The binder covers a largely helical surface near the N-terminus of the target sequence, where a stretch of hydrophobic side chains runs into a loop and is bordered by charged and polar residues. The target is preprotein translocase subunit SecA from Lachnospiraceae, possibly just one domain of it, and the binder is a 73-residue miniprotein that lays two helices against it.

Target sequence: MGLFRKKGRSDIDAWAKVMIQGYKKGMPIDKALLEQATDQSIRNDCRIIRESAQIVMRSSDYEVREKRKKLIEERYQHLKTLLPFADADQLKLYDEAMDQIVCLNQQIESRNETQKENIRQKRKQKQDAFWEVTGVSYMMDEFSDAKKKKK

Starting binder: SEENYTPQDRQKISLLKIMPIVIKMSEKYPEEDLEELTDALNEAAKAVDDVEEFEKKLKELEKALKEAKKKLG

A model of the two together, with the target as the first chain:
Amino acid sequence: MGLFRKKGRSDIDAWAKVMIQGYKKGMPIDKALLEQATDQSIRNDCRIIRESAQIVMRSSDYEVREKRKKLIEERYQHLKTLLPFADADQLKLYDEAMDQIVCLNQQIESRNETQKENIRQKRKQKQDAFWEVTGVSYMMDEFSDAKKKKK
Amino acid sequence: SEENYTPQDRQKISLLKIMPIVIKMSEKYPEEDLEELTDALNEAAKAVDDVEEFEKKLKELEKALKEAKKKLG
């Protein structure tokens, strides 16, 4: 389709947006063109979400991950506005894109739990090292003072 | 209802009417003859939410359409 040229992927989104605005206000629009534009925009959003989720899952670079997470969120919100116009094939693409978001969220939760455990282990190591260096002095001072609060 | 259209809405209606005209031309003429027209159309669509930019881009699109019809007619 020559009108939706590949030089401007944002052109497809702009076309769908204008036509949806017109559709909602009862403006004269070509329904076949509306369906074509929304189809292309839905497919583009699904592709960007899938690709960006994979990038986040593979990258250790914080700025890359955050930029791509933001892009996923923006495209997901945009994609939701298109769903009323989606057919069964497009809803399948949506489900596949959502599966990638689920995988990404599971990975993030796993990394967060691992980081929390590492912090807890580092705190424990520092406490243990503190006891080894000062344990005799602490025990003598604390026992001689008979602890300020009862046990 | 058409009676509730703002001036900006009427500009959107103009853009929406031009779109199928350009599609029909793209089926008849080679891509390189329409490059300026299709670029102007896409720029107008991208500007739709910016009142001043949309008005400017729509006027450029209307001019590009007139010139394309004259040159290719």

All structures and binding outcomes here come from computational prediction, and none has been measured. Each variant is built on and compared with the reference, meaning the best design so far, which at first is the starting binder. Swaps are always in the binder.

## Variant 1: L16A

Binder Leu16, in the first helix, sits among target Val18, Met19, Met27 and Ile29. With alanine there, predicted binding is greatly reduced, and the binder can no longer be placed reliably. A methyl group probably cannot fill the hydrophobic space between the target's helix and loop.

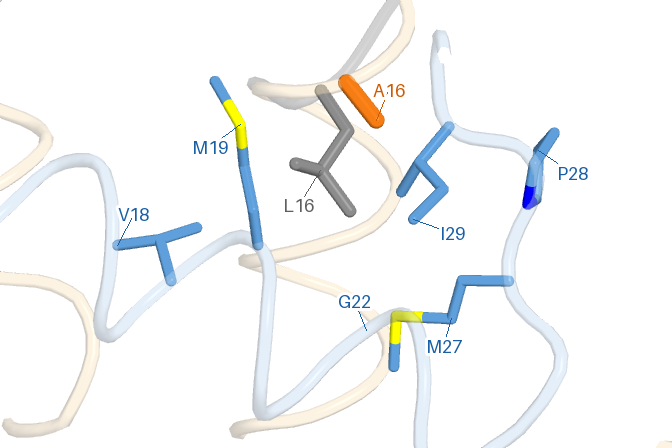
L16A overlaid on the reference pose, with the old side chain gray, the new one orange and target residues, including Val18, Met19, Met27 and Ile29, blue. Throughout, dashed lines are the polar contacts of just the one model drawn; some don't hold up in repeat predictions, and the text doesn't count them.

## Variant 2: Y5W

Tyr5, in the loop before the binder's first helix, hydrogen bonds to the backbone of target Lys25 and rests on Met27. Tryptophan makes the modelled interaction stronger, and this variant becomes the reference.

Trp5 gives up the hydrogen bond but lies across target Lys25, Gly26 and Met27, so the broader ring likely repays the loss by covering more of the loop. Elsewhere, binder Pro20 gains contact with target Asp30, while binder Lys46 loses its salt bridge to target Asp11.

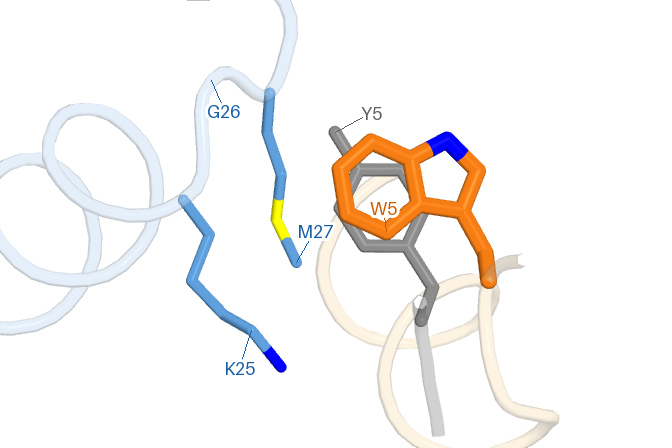
Y5W beside target Lys25, Gly26 and Met27.

## Variant 3: L16A with Trp5 present

The alanine swap is repeated on the new reference, where Leu16 still touches target Val18, Met19, Met27 and Ile29. The predicted effect is again strongly negative, with no dependable binding pose. Trp5 apparently cannot make up for the missing leucine.

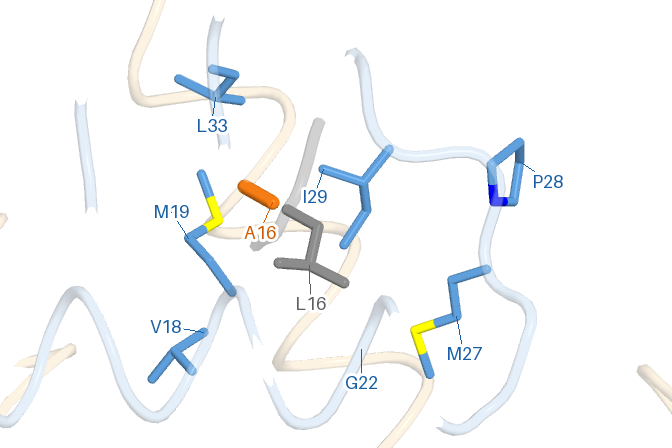
L16A with nearby target residues, including Val18, Met19, Met27, Ile29 and Leu33.

## Variant 4: L16A/S26V

This pairs the removal of Leu16 from the same hydrophobic cluster with a swap at Ser26, which meets target Leu3 farther along the binder's first helix. The modelled interaction gets much weaker, and the binder's placement is uncertain. L16A does that by itself, so little can be learned about valine except that it offers no rescue.

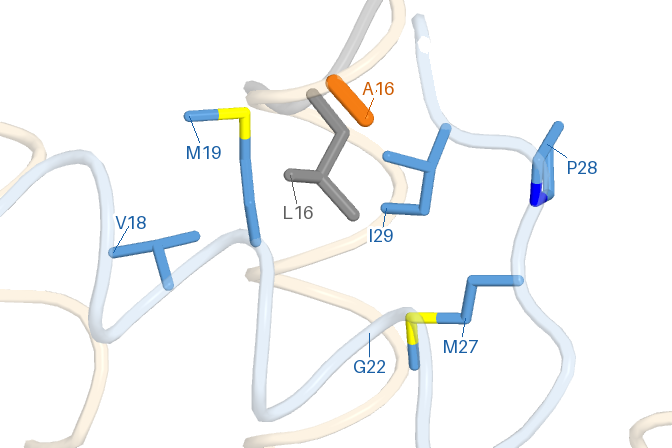
L16A superimposed on the reference pose, among target Val18, Met19, Met27 and Ile29.

## Variant 5: P20A/S26V

Pro20, in the binder's first helix, contacts target Asp30 and Leu33, while binder Ser26 touches target Leu3. Swapping both reduces predicted binding sharply.

Ala20 and Val26 only graze those partners. Binder Met19 also loses target Leu33, although binder Lys46 regains its salt bridge. Looser packing along the first helix is a plausible cause, but this variant cannot separate the two swaps.

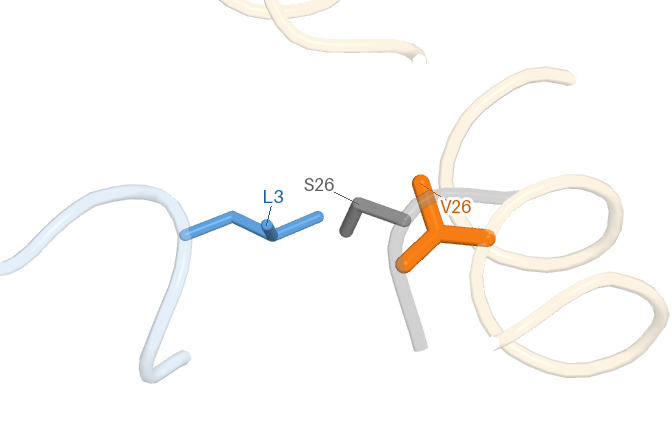
S26V next to target Leu3.

## Variant 6: A45R/D49F

Ala45, in the binder's second helix, faces target Ala14. Asp49, in the loop just beyond, forms a salt bridge with target Lys17 and a hydrogen bond with target Gln21. Together the swaps have a large negative predicted effect.

No reliable complex emerges to inspect. Arginine may be too bulky where the helices meet, and phenylalanine cannot make aspartate's polar contacts, so either could be responsible.

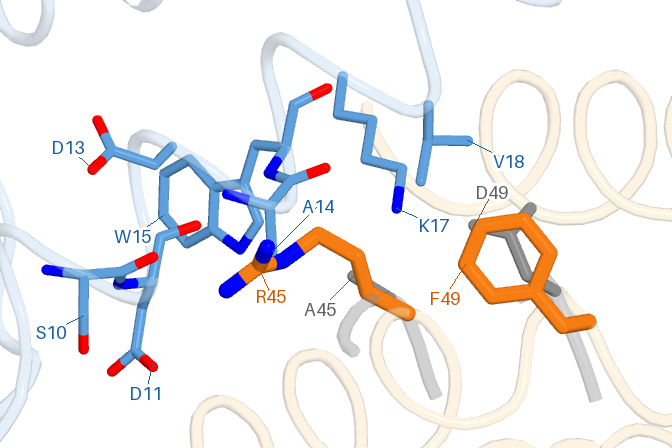
A45R/D49F laid over the reference pose, near target Asp11, Ala14, Trp15 and Lys17.

## Variant 7: N42V/A45L

On the binder's second helix, Asn42 hydrogen bonds to target Asp11 and Trp15, a turn away from where Ala45 meets target Ala14. With both made more hydrophobic, the modelled interaction is far weaker.

Val42 touches target Lys7 and Asp11 without hydrogen bonding, and Leu45 lies against target Trp15 and Val18 instead of Ala14. The cost could come from unsatisfied polar groups, extra bulk between the helices, or both.

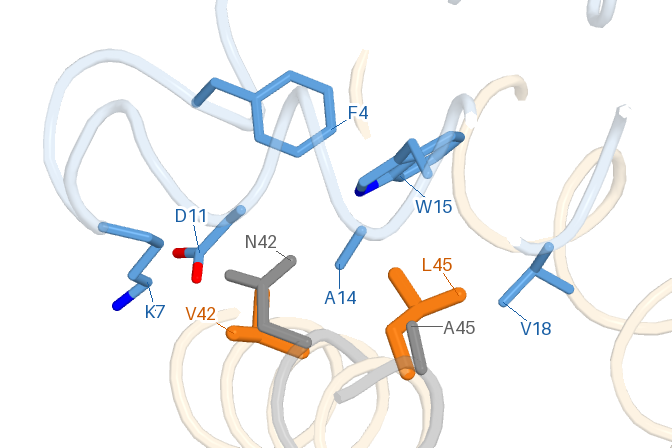
N42V/A45L facing target Lys7, Asp11, Ala14, Trp15 and Val18.

## Variant 8: K12L

Lys12, in the binder's first helix, donates a hydrogen bond to target Gln21 and leans on Met27. Predicted binding is essentially unchanged with leucine, so the reference keeps lysine.

Leu12 touches the same residues without the hydrogen bond. Binder Lys46 recovers its salt bridge, while contacts from binder Ile13 to target Pro28 and binder Ser26 to target Leu3 disappear. Nonpolar packing seems able to stand in for this hydrogen bond.

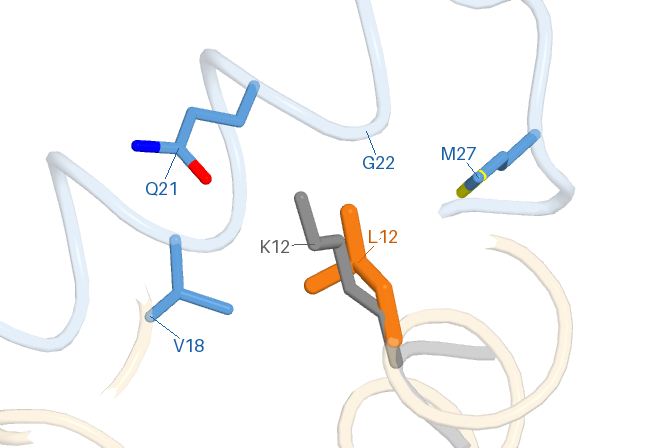
K12L with target Val18, Gln21, Gly22 and Met27.

## Variant 9: M19Y/D49W

The binder's Met19, in the first helix, nestles against target Trp15, Met19 and Leu33, and its Asp49 pairs with target Lys17 and Gln21. Aromatic rings at both positions leave predicted binding much reduced, without a trustworthy pose.

Rigid tyrosine may not fit where flexible methionine does, and tryptophan removes the charge facing target Lys17. Their separate costs are unknown.

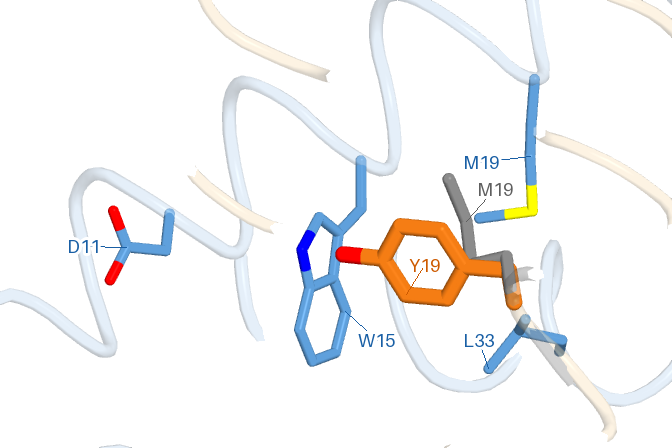
M19Y overlaid on the reference pose, with target Asp11, Trp15, Met19 and Leu33.

## Variant 10: P20I

Here only binder Pro20 changes, at its contact with target Asp30 and Leu33. The modelled interaction gets far weaker, and no convincing arrangement of the chains is found. Proline is usually unwelcome inside a helix, but its compact ring or its influence on the backbone may suit this spot better than a larger, branched side chain.

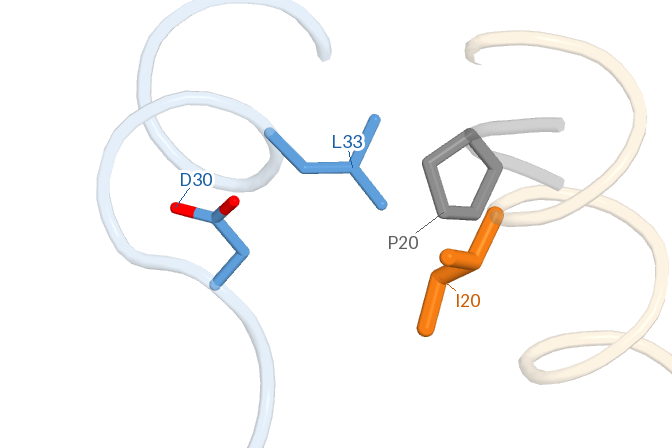
P20I beside target Asp30 and Leu33.

## Variant 11: S26V/N42S

Binder Ser26 touches target Leu3, and binder Asn42 hydrogen bonds to target Asp11 and Trp15. The predicted effect of swapping both is positive, and they join Trp5 in the reference.

Val26 hardly reaches Leu3. Ser42 keeps the hydrogen bond to Trp15 and still rests against Asp11. New hydrogen bonds link binder Thr38 to target Lys7 and binder Lys46 to target Ser10, while binder Met19 loses target Leu33 and binder Ile23 loses target Trp15. The smaller serine may let the second helix settle closer, though neither swap is tested alone.

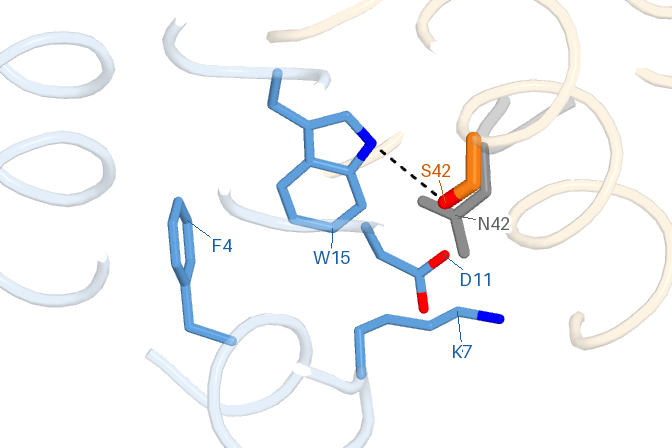
N42S among target Phe4, Lys7, Asp11 and Trp15.

## Variant 12: L15A

Leu15, in the binder's first helix, lies against target Val18. Trimming it to alanine greatly reduces predicted binding.

Ala15 has no consistent contact with the target, and binder Pro20 slips off target Asp30. Leucine probably helps bury Val18 together with binder Leu16, Met19 and Val48, a job for which alanine is too short.

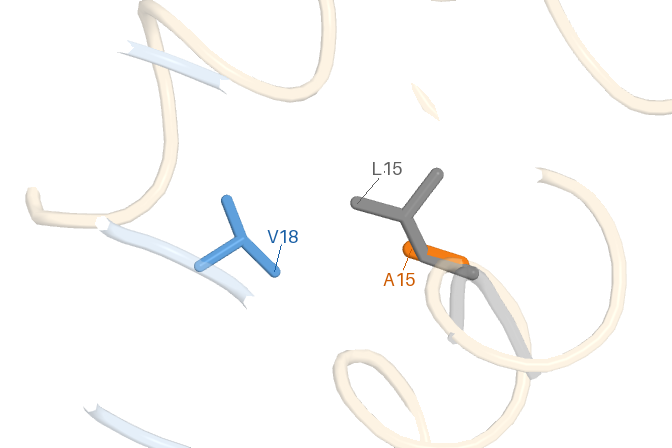
L15A opposite target Val18.

## Variant 13: K12R/I13L

Both swaps in the first helix are conservative. Binder Lys12 contacts target Gln21 and Met27, and binder Ile13 covers target Met27 and Pro28. The predicted effect is strongly negative.

Arg12 retains lysine's contacts and adds target Val18, while Leu13 keeps isoleucine's partners, so the local contacts do not explain the result. Farther away, binder Pro20 loses target Asp30 and binder Asp49 loses its hydrogen bond to Gln21, perhaps reflecting a shift in fit.

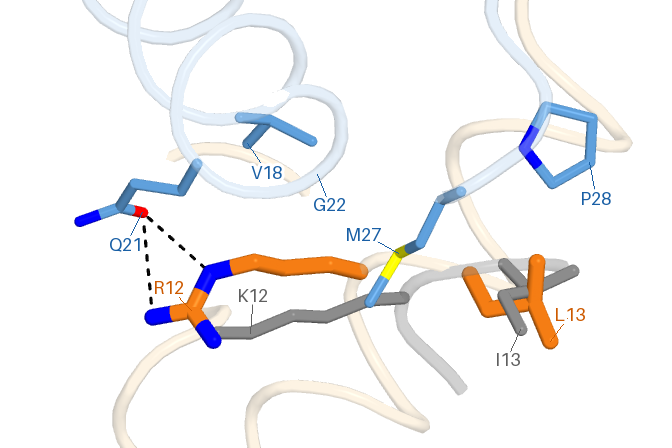
K12R/I13L alongside target Val18, Gln21, Met27 and Pro28.

## Variant 14: A45Q

In the current reference, binder Ala45 is tucked against target Ala14 and Trp15. Glutamine makes the modelled interaction much weaker and leaves the docking unresolved.

This isolates position 45, where arginine and leucine appeared only in double swaps. All three results fit the idea that the helices approach too closely here for a long side chain.

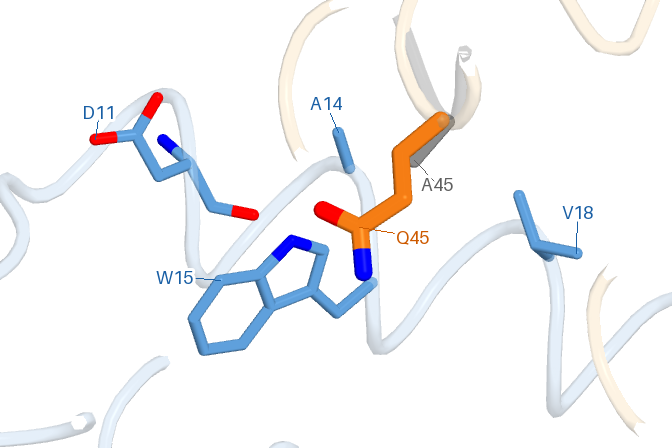
A45Q superimposed on the reference pose, with target Asp11, Ala14, Trp15 and Val18.

## Variant 15: D49Q

Binder Asp49, with its salt bridge to target Lys17 and hydrogen bond to Gln21, becomes a longer, neutral polar residue. Predicted binding is reduced by a wide margin.

Gln49 scarcely meets either partner, and binder Ile13 loses target Pro28. Polarity alone seems insufficient. The short, charged side chain likely matters, which also agrees with the double swaps that put aromatics here.

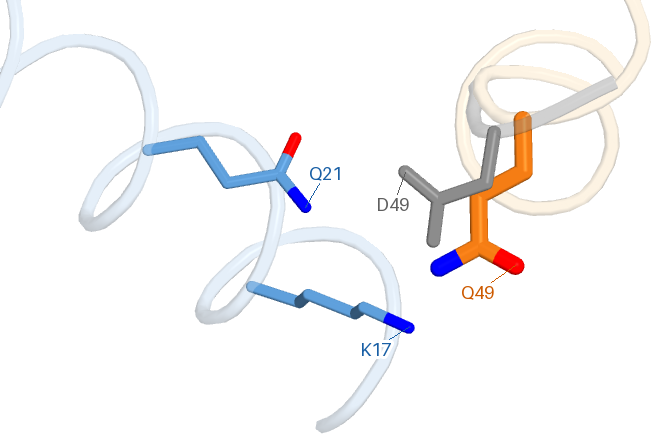
D49Q near target Lys17 and Gln21.

## Variant 16: L41I/S42N

In the binder's second helix, Leu41 rests on target Trp15, while Ser42 hydrogen bonds to that tryptophan and touches target Asp11. With isoleucine and the original asparagine, the modelled interaction gets far weaker.

Ile41 contacts target Leu3 instead of Trp15. Asn42 keeps serine's contacts, but the hydrogen bonds from binder Thr38 and Lys46 to target Lys7 and Ser10 vanish. That supports the idea that serine allows a closer approach, although lost packing on Trp15 may matter as much or more.

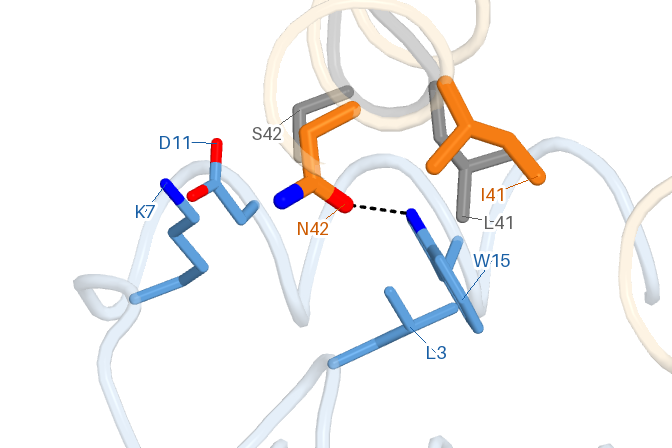
L41I/S42N with target Leu3, Lys7, Asp11 and Trp15.

## Variant 17: P20I with Val26 and Ser42 present

Isoleucine is tried in a reference where binder Pro20 touches target Asp30 but no longer Leu33. Once more the predicted effect is heavily negative, and the binder finds no reliable position. Seeing this in two backgrounds suggests a local problem of shape.

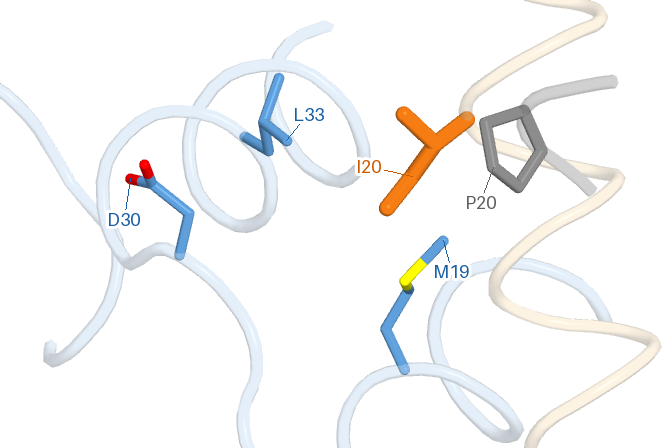
P20I near target Met19, Asp30 and Leu33.

## Variant 18: I13M/P20A

Both binder residues face the target's loop, Ile13 at Met27 and Pro28, and Pro20 at Asp30. The pair of swaps reduces predicted binding steeply.

Met13 keeps the same partners, whereas Ala20 makes no lasting contact. Binder Trp5 and Met19 also lose their packing against target Lys25 and Val18, respectively. Losing proline is a reasonable suspect, since every variant without it fares badly, but Met13 may contribute.

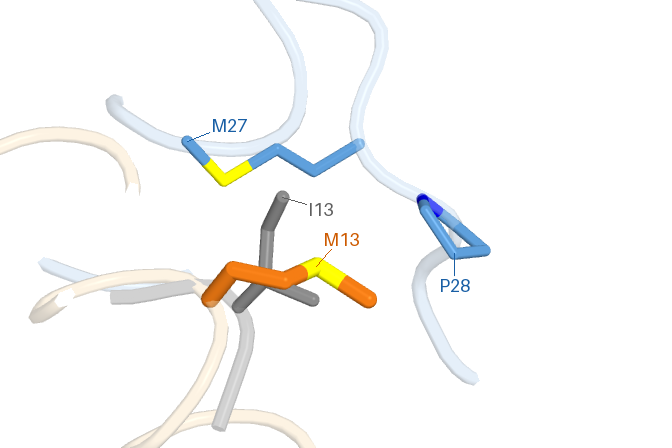
I13M against target Met27 and Pro28.

## The final design and what the predictions favor

The best design is variant 11, which carries Y5W/S26V/N42S. Its predicted binding is greatly improved over the start, and its interface is modelled with confidence.

Final binder: SEENWTPQDRQKISLLKIMPIVIKMVEKYPEEDLEELTDALSEAAKAVDDVEEFEKKLKELEKALKEAKKKLG

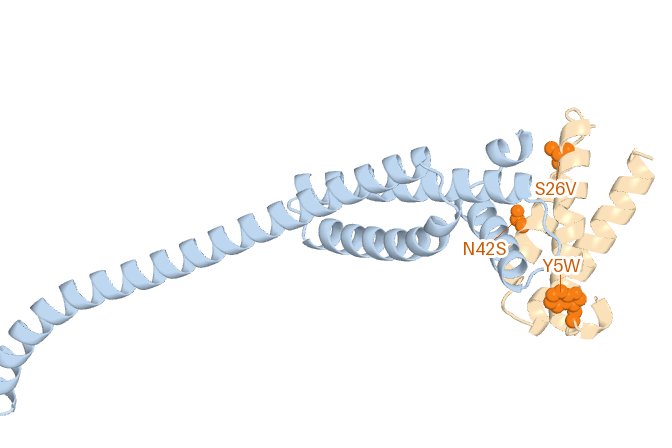
The whole final complex, with the target pale blue, the binder pale orange and the Y5W/S26V/N42S side chains as orange spheres.

The predictions favor a well-filled hydrophobic center supplied by the binder's first helix. Leu16 sits among target Val18, Met19, Met27 and Ile29, Leu15 covers Val18, and neither tolerates alanine. Binder Ile13, Met19 and Ile23 extend this surface, though their individual contributions are not isolated, and proline is preferred at position 20. Over the target's loop, tryptophan is favored over tyrosine at binder position 5, while position 12 accepts lysine or leucine.

Along the second helix, the predictions favor small residues: alanine at 45, against target Ala14 and Trp15, and serine at 42, hydrogen bonding to Trp15 beside binder Leu41. Serine's gain is seen only together with Val26. Just past that helix, binder position 49 does best as aspartate, facing target Lys17 and Gln21.

The changes to avoid, on this computed evidence, are shortening the central leucines, replacing Pro20, enlarging Ala45 and neutralizing Asp49. Even conservative pairs such as K12R/I13L and L41I/S42N carry large predicted costs, so this surface appears to select for side-chain shape as well as chemical class.